The starting design is a 66-residue minibinder that lays two helices against DNA replication complex GINS protein PSF3 from Cantharellales.

Target sequence: MDNDYWSIEGIYAQSQKIDCTFLTDVPNLGHLDGGDEPNIAAQTKMQLPFWLAGPLIINGHADPWVPQPFRLRVQKALNAEPKSVKLSQLVGTGGSWYNFGSQCSDLWSIISPDEPFSHELAEVLQKAFRSRMVELVDQAQNFGTGSGGDAAGNEFREGLESTERELFLLVQKSAQQAKQWAESTEKR

Starting binder: MSREEIRRRILRKWIKLLRQMIKAMEESPSSEDRPERAAQLEILRELADVMKELLEEEERESRRNQ

The predicted pose of the binder on its target:
């Protein structure tokens, strides 16, 4: 976890991307999308790692588009049936939909403070987390009881993004330890 | 918390994140030493400096308006 936590290849591969249109010429960053051009020309549209896009946007070098995982269609799907949305598919392998969404809410609160998007996204993140956590805990506590998963439970677990997967494993491990303790006390 | 305090907290988060990425790039071994890496690091350092200056100006304005 320690020294390899910030490997540069891992950071780029796991970074969420955001579509931006450049407002100014920007030197020496053209290679980020795999091209050979060292500079980025104004009006170029490009996907940028979000950790780099934020500073560029805040400083007036780029103009962002709302990332696809947080567009209105996804928000409506989460409002209607939060447990059926496959968050993992929206952010890709290893991605955190909640962390990325929180960063987007922060960014829009700075660049568009009078628009409702930042607040609305924060509410969607919170409501989705609470609703999905109930199902997550239920499934994690029952996982590995020898019955195997059903199709609906498997689809929910496959749709968990990275934060939810970490919590699932934590709850599962906690439930297993409690069972082992209870079995130990029964032998007394 | 005021909008200005929230904005300053968010700016501090971005500055910290950007500095963490710069440090990771400086400490990561590369299969080759490429001149574009040095130029990219310089641009990222300039971005971090500009972000810090923006934060300091907003802190100064906050004190003046109180």
């Amino acid at each position: 976890m320690d020294n390899d936590y910030w490997s540069i290849e891992g950071i780029y591969a796991q970074s969420q991307k955001i579509d931006c249109t450049f407002l100014t010429d920007v030197p020496n960053l053209g290679h980020l999308d795999g091209g050979d051009e060292p500079n980025i020309a104004a009006q170029t549209k490009m996907q940028l790692p979000f950790w780099l896009a934020g500073p560029l946007i805040i400083n007036g070098h780029a103009d962002p588009w709302v990332p696809q995982p947080f567009r209105l269609r996804v928000q409506k799907a989460l409002n209607a049936e939060p447990k059926s949305v496959k968050l993992s598919q929206l952010v890709g392998t290893g991605g955190s939909w909640y962390n990325f969404g929180s960063q987007c809410s922060d960014l829009w609160s700075i660049i568009s403070p009078d628009e409702p998007f930042s607040h609305e996204l924060a509410e969607v993140l919170q409501k989705a987390f609470r609703s999905r956590m109930v199902e997550l805990v239920d499934q994690a506590q029952n996982f590995g009881t020898g019955s195997g998963g059903d199709a609906a439970g498997n689809e929910f677990r496959e749709g968990l993004e990275s934060t939810e997967r970490e919590l699932f494993l934590l709850v599962q491990k906690s439930a297993q330890q409690a069972k082992q303790w209870a079995e130990s006390t029964e032998k007394r | 918390m005021s909008r200005e305090e929230i904005r300053r907290r968010i700016l501090r988060k971005w500055i910290k994140l950007l500095r963490q990425m710069i440090k990771a790039m400086e400490e990561s071994p590369s299969s080759e030493d490429r001149p574009e890496r040095a130029a990219q690091l310089e641009i990222l350092r300039e971005l971090a400096d500009v972000m810090k200056e923006l934060l300091e100006e907003e802190e100064r304005e906050s004190r003046r308006n109180q």

Nothing here is measured: all structures and effects on binding are a model's predictions.

Binder helix 1 rests Trp14 against target Phe50, Trp51, Gly54, Pro55 and Ile58, with Leu11, Leu17, Leu18 and Met21 extending this nonpolar contact. Helix 2 sets Ile43 against target Leu29, and Leu47 and Met51 against target Pro55. Every mutation is made in the template, the best binder so far.

## Mutant 1

Q: What does Trp14→His/Glu36→Arg/Val50→Gln do to the starting design?

A: Predicted affinity falls sharply. In the template, Trp14 covers the target's nonpolar patch, Glu36 meets target His31 and Val50 grazes target Asn59. The mutant cannot be placed reliably, and no single mutation can be blamed.

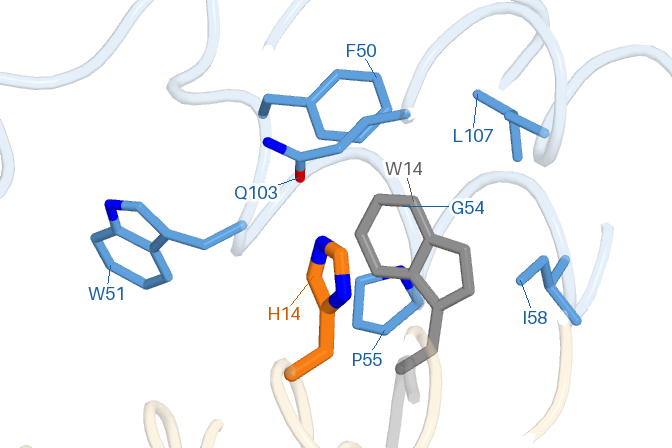
Trp14→His is shown near target Phe50, Trp51 and Ile58, with the old side chain gray, the new one orange and target residues blue. In every panel, a dashed line is a polar contact in that particular model; the text counts only contacts that most of the models share.

## Mutant 2

Q: How does Lys13→Asn/Glu36→Ser fare?

A: It ranks far lower, with no dependable binding mode. Neutral asparagine cannot keep the salt bridge from Lys13 to target Asp106, and serine may be too short to reach target His31. Either loss could contribute.

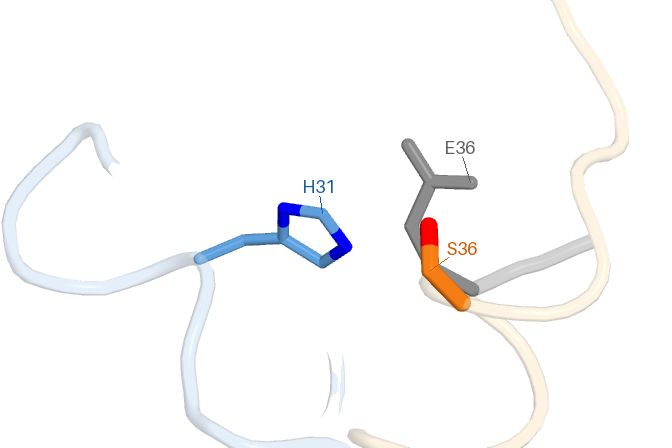
Glu36→Ser is overlaid on the template's pose beside target His31.

## Mutant 3

Q: What follows from Met21→Asn/Ala39→Gly?

A: Predicted affinity rises, and this becomes the template. Asn21 keeps methionine's contact with target Trp51 but lets go of Ile11, while Gly39 only brushes target Asn28. Elsewhere, binder Ser28 settles against target Trp6 and hydrogen-bonds to its backbone. The smaller residues may allow this adjustment, though their shares cannot be separated.

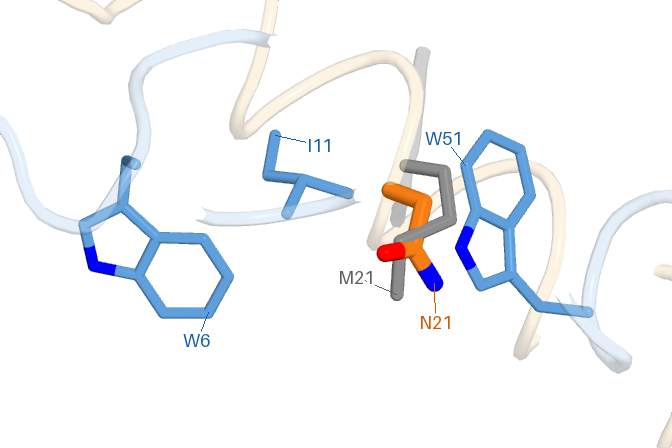
Met21→Asn appears with target Trp6, Ile11 and Trp51.

## Mutant 4

Q: Is Leu17→Val/Leu18→Glu expected to help or hurt?

A: It is expected to hurt badly. Both template leucines touch target Trp51, and Leu18 also meets target Pro55, whereas the mutant has no reliable placement. Valine is shorter and less suited to a helix, and glutamate brings charge to a nonpolar surface, so both are plausible causes.

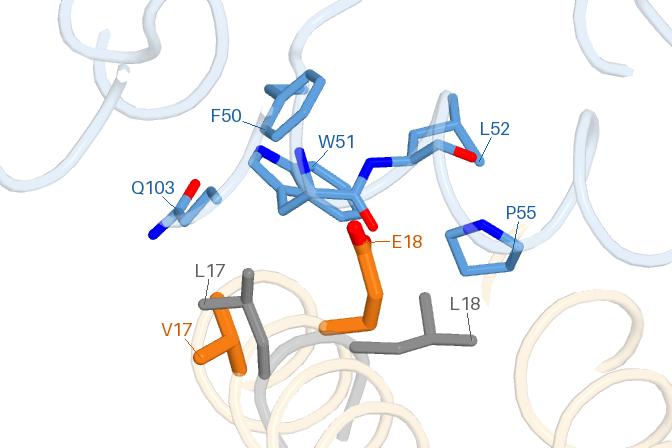
Leu17→Val/Leu18→Glu is overlaid on the template's pose near target Trp51 and Pro55.

## Mutant 5

Q: What about Leu18→Met alone?

A: It is predicted to be strongly deleterious, and no convincing complex forms. Methionine is nonpolar too, but longer and more flexible, which suggests that leucine's branched shape matters against target Trp51 and Pro55.

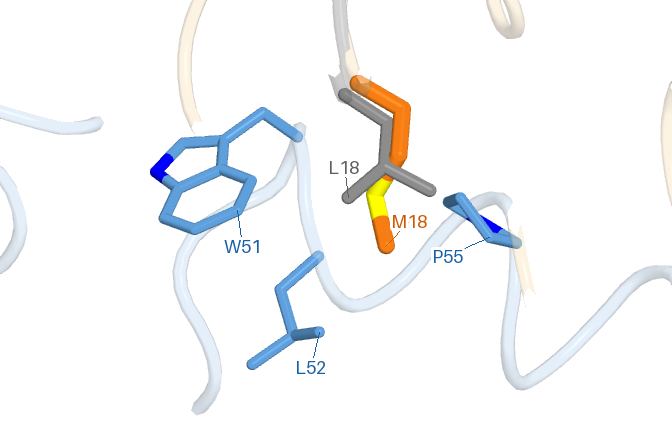
Leu18→Met is shown beside target Trp51, Leu52 and Pro55.

## Mutant 6

Q: How does Gln40→Glu compare with the template?

A: It is computed to be favorable and is carried forward. Glutamate adds a negative charge with little change in size, and still lies against target Leu29. The backbone of binder Gly39 gains a hydrogen bond to target Asn28, so the benefit may come from better seating of helix 2.

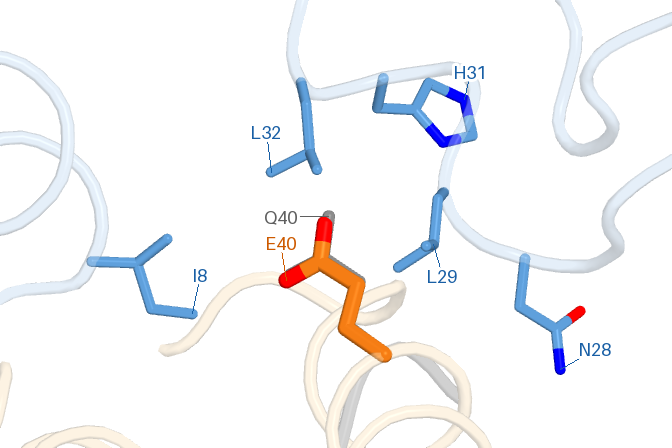
Gln40→Glu appears among target Asn28, Leu29 and His31.

## Mutant 7

Q: What is the effect of Arg9→Met?

A: Predicted affinity falls steeply, and the binder's position becomes uncertain. Arg9 has no persistent contact with the target, so the contacts do not explain this result.

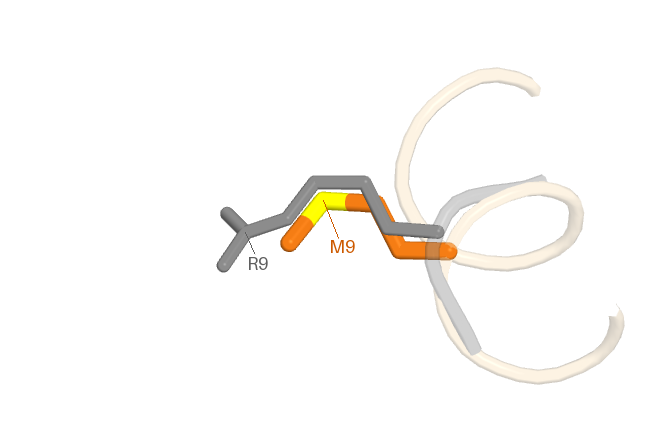
Arg9→Met is overlaid on the template's pose, with no target residue near enough to draw.

## Mutant 8

Q: Where does Glu36→Phe rank?

A: It ranks far lower. Glu36 lies against target His31, but phenylalanine finds no lasting partner, and the hydrogen bond from binder Gly39 to target Asn28 disappears. A rigid ring may suit this site less well than a flexible, polar side chain.

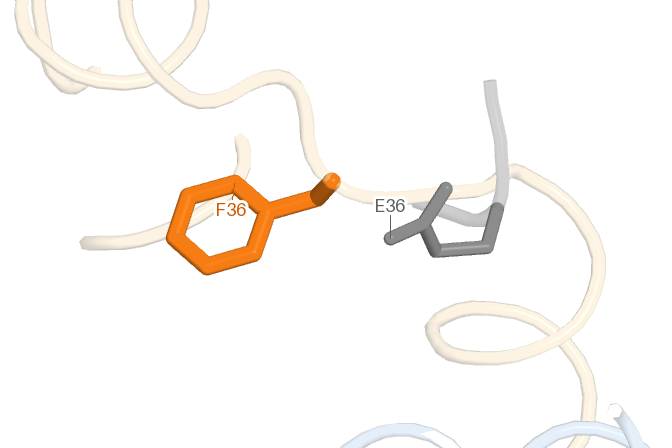
Glu36→Phe is shown with the template overlaid on the new pose and no target residue within drawing range.

## Mutant 9

Q: What happens with Leu11→Val/Lys13→Arg/Gly39→Tyr/Val50→Pro?

A: The set is computed to be highly unfavorable, leaving no trustworthy pose. In the template, Leu11 touches target Ile58 and Gly39 bonds to target Asn28, while Lys13 and Val50 make only glancing contacts. Proline may break helix 2 and tyrosine may crowd target Asn28, but neither is tested alone.

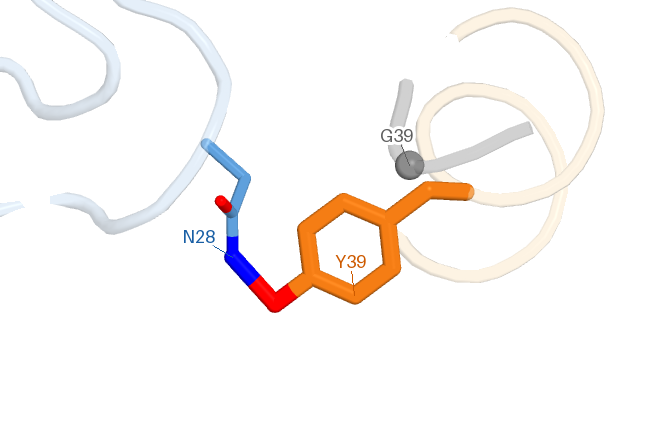
Gly39→Tyr is shown next to target Asn28.

## Mutant 10

Q: How does Ile6→Lys/Arg7→Lys/Leu17→Met/Glu36→Arg perform?

A: It is predicted to be beneficial, and all four mutations enter the template. Lys6 skims target Asp106 and Ser109, where isoleucine had no steady contact. Met17 keeps target Trp51 and adds Gln103, while Lys7 and Arg36 preserve contacts with target Ile110 and His31, respectively. The added reach may help, but credit belongs to the group.

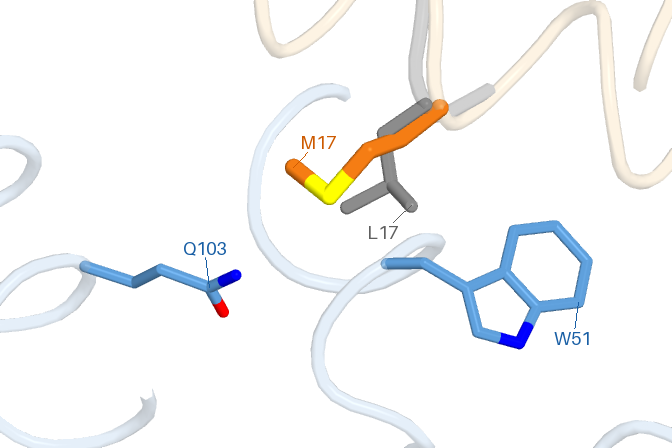
Leu17→Met appears with target Trp51 and Gln103.

## Mutant 11

Q: What does Trp14→His do by itself on this template?

A: Predicted affinity rises, and His14 is kept. The smaller ring retains target Phe50 and Ile58 while giving up Trp51, Gly54 and Pro55. Binder Met17 now reaches target Phe50, perhaps using the freed space. Mutant 1 carries the same mutation with other changes on an earlier template, so a combination is a poor guide to its parts.

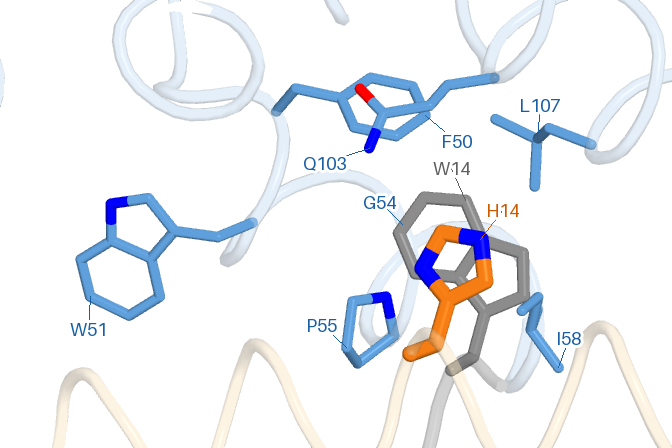
Trp14→His is shown among target Phe50, Trp51, Pro55 and Ile58.

## Mutant 12

Q: What comes of Lys7→Tyr/Leu18→Tyr/Gln20→His/Gly39→Ile?

A: It is expected to hurt greatly, and the complex cannot be modelled with confidence. Gln20 has no steady partner in the template, but the others do: Lys7 meets target Ile110, Leu18 meets target Trp51 and Pro55, and Gly39 bonds to target Asn28. Extra bulk at positions 18 and 39 is a possible cause.

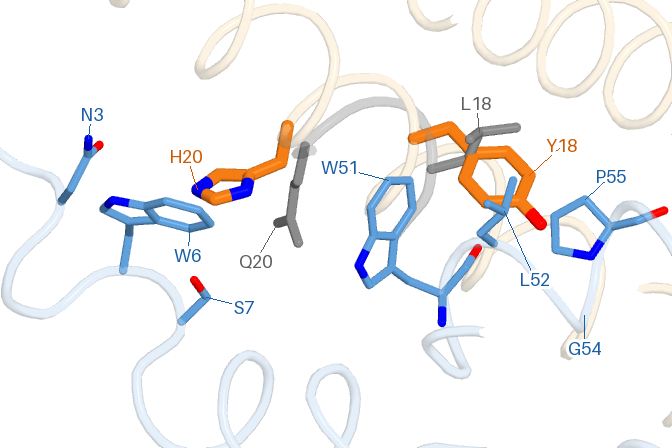
Leu18→Tyr/Gln20→His is overlaid on the template's pose near target Trp6, Trp51 and Pro55.

## Mutant 13

Q: How does the loop mutation Ser31→Glu fare?

A: It ranks far lower and has no reliable placement. Binder Ser31 makes no lasting target contact, so the interface offers no clear explanation.

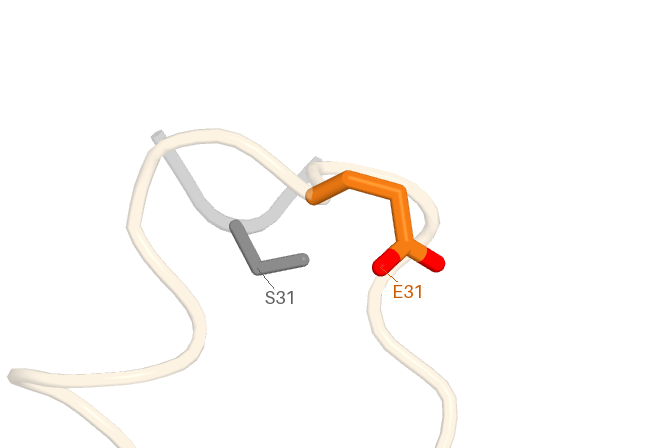
Ser31→Glu is overlaid on the template's pose, with no target residue close enough to show.

## Mutant 14

Q: What is predicted for Ile10→Lys/Arg36→Ser?

A: Predicted affinity falls, and the binder adopts a different pose. Ile10 lies against target Asp106 and Ile110, whereas Lys10 meets target Val134. Ser36 loses arginine's contact with target His31. Adding charge at one site and shortening the other may together undermine the original seating.

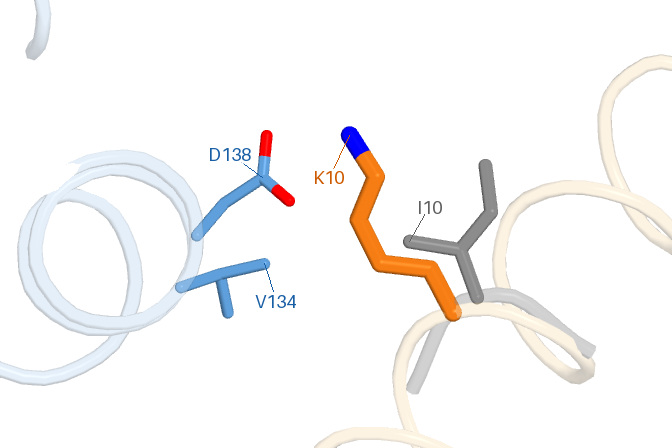
Ile10→Lys appears near target Val134 and Asp138, with the template overlaid on the new pose.

## Mutant 15

Q: Where does Ser31→Glu/Ala38→Gln/Val50→Gln rank?

A: It ranks higher and becomes the template. Val50 only grazes target Asn59, but the longer, polar Gln50 hydrogen-bonds to target His61. Positions 31 and 38 remain without steady partners. Binder Ala24 gains target Ile11 and binder Arg36 gains target Ile8, although binder Asp33 approaches the like-charged target Glu9. The new hydrogen bond may contribute, but it is not isolated, and the contacts do not explain why Glu31 is tolerated here.

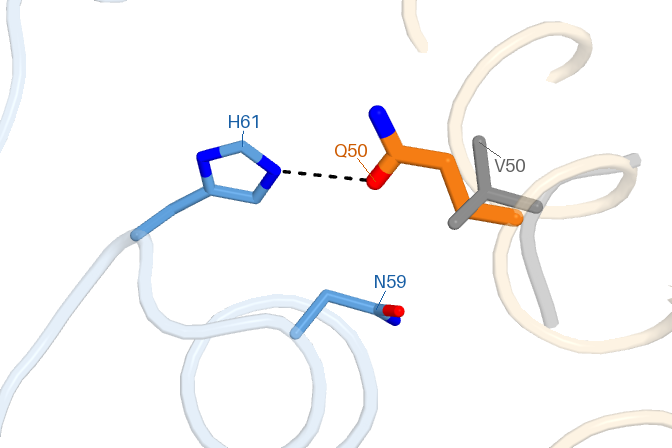
Val50→Gln is shown with target Asn59 and His61.

## The resulting design

Mutant 15 is the best overall, ranking far higher than the start. It carries Ile6→Lys/Arg7→Lys/Trp14→His/Leu17→Met/Met21→Asn/Ser31→Glu/Glu36→Arg/Ala38→Gln/Ala39→Gly/Gln40→Glu/Val50→Gln.

Final binder: MSREEKKRRILRKHIKMLRQNIKAMEESPSEEDRPRRQGELEILRELADQMKELLEEEERESRRNQ

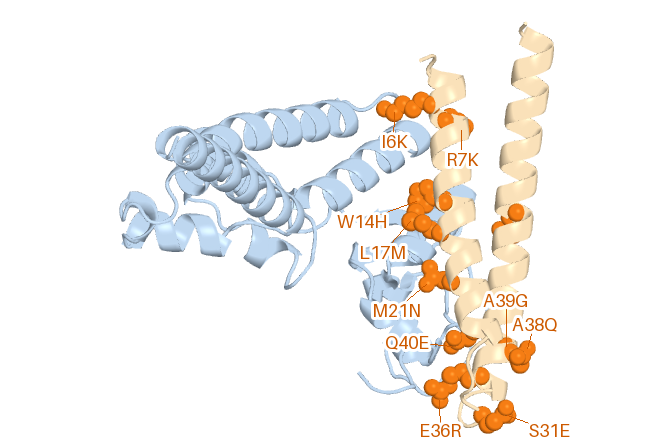
The whole final complex is shown with the target pale blue, the binder pale orange and side chains that differ from the start as orange spheres.

The predictions favor a largely nonpolar core over target Phe50, Trp51, Pro55 and Ile58, supplied by binder Leu11, Met17, Leu18, Leu44, Leu47 and Met51. In this setting, position 14 does better with histidine than tryptophan, and position 18 with leucine than methionine. On the flanks, binder Ile10 covers target Ile110, binder Met25 covers target Ile8 and Ile11, and binder Ile43 covers the target loop around Leu29.

Around that core, the predictions favor polar partners. Binder Arg36 forms a salt bridge with target Glu9 in the final complex, while Glu40, Gln50 and the backbone of the small Gly39 hydrogen-bond to target Tyr12, His61 and Asn28, respectively.

They argue against replacing binder Leu18, placing phenylalanine at 36 or exchanging Arg9 for methionine. On the weaker evidence of combined mutations, they also discourage lysine at 10, serine at 36, bulky residues at 39 and proline within helix 2.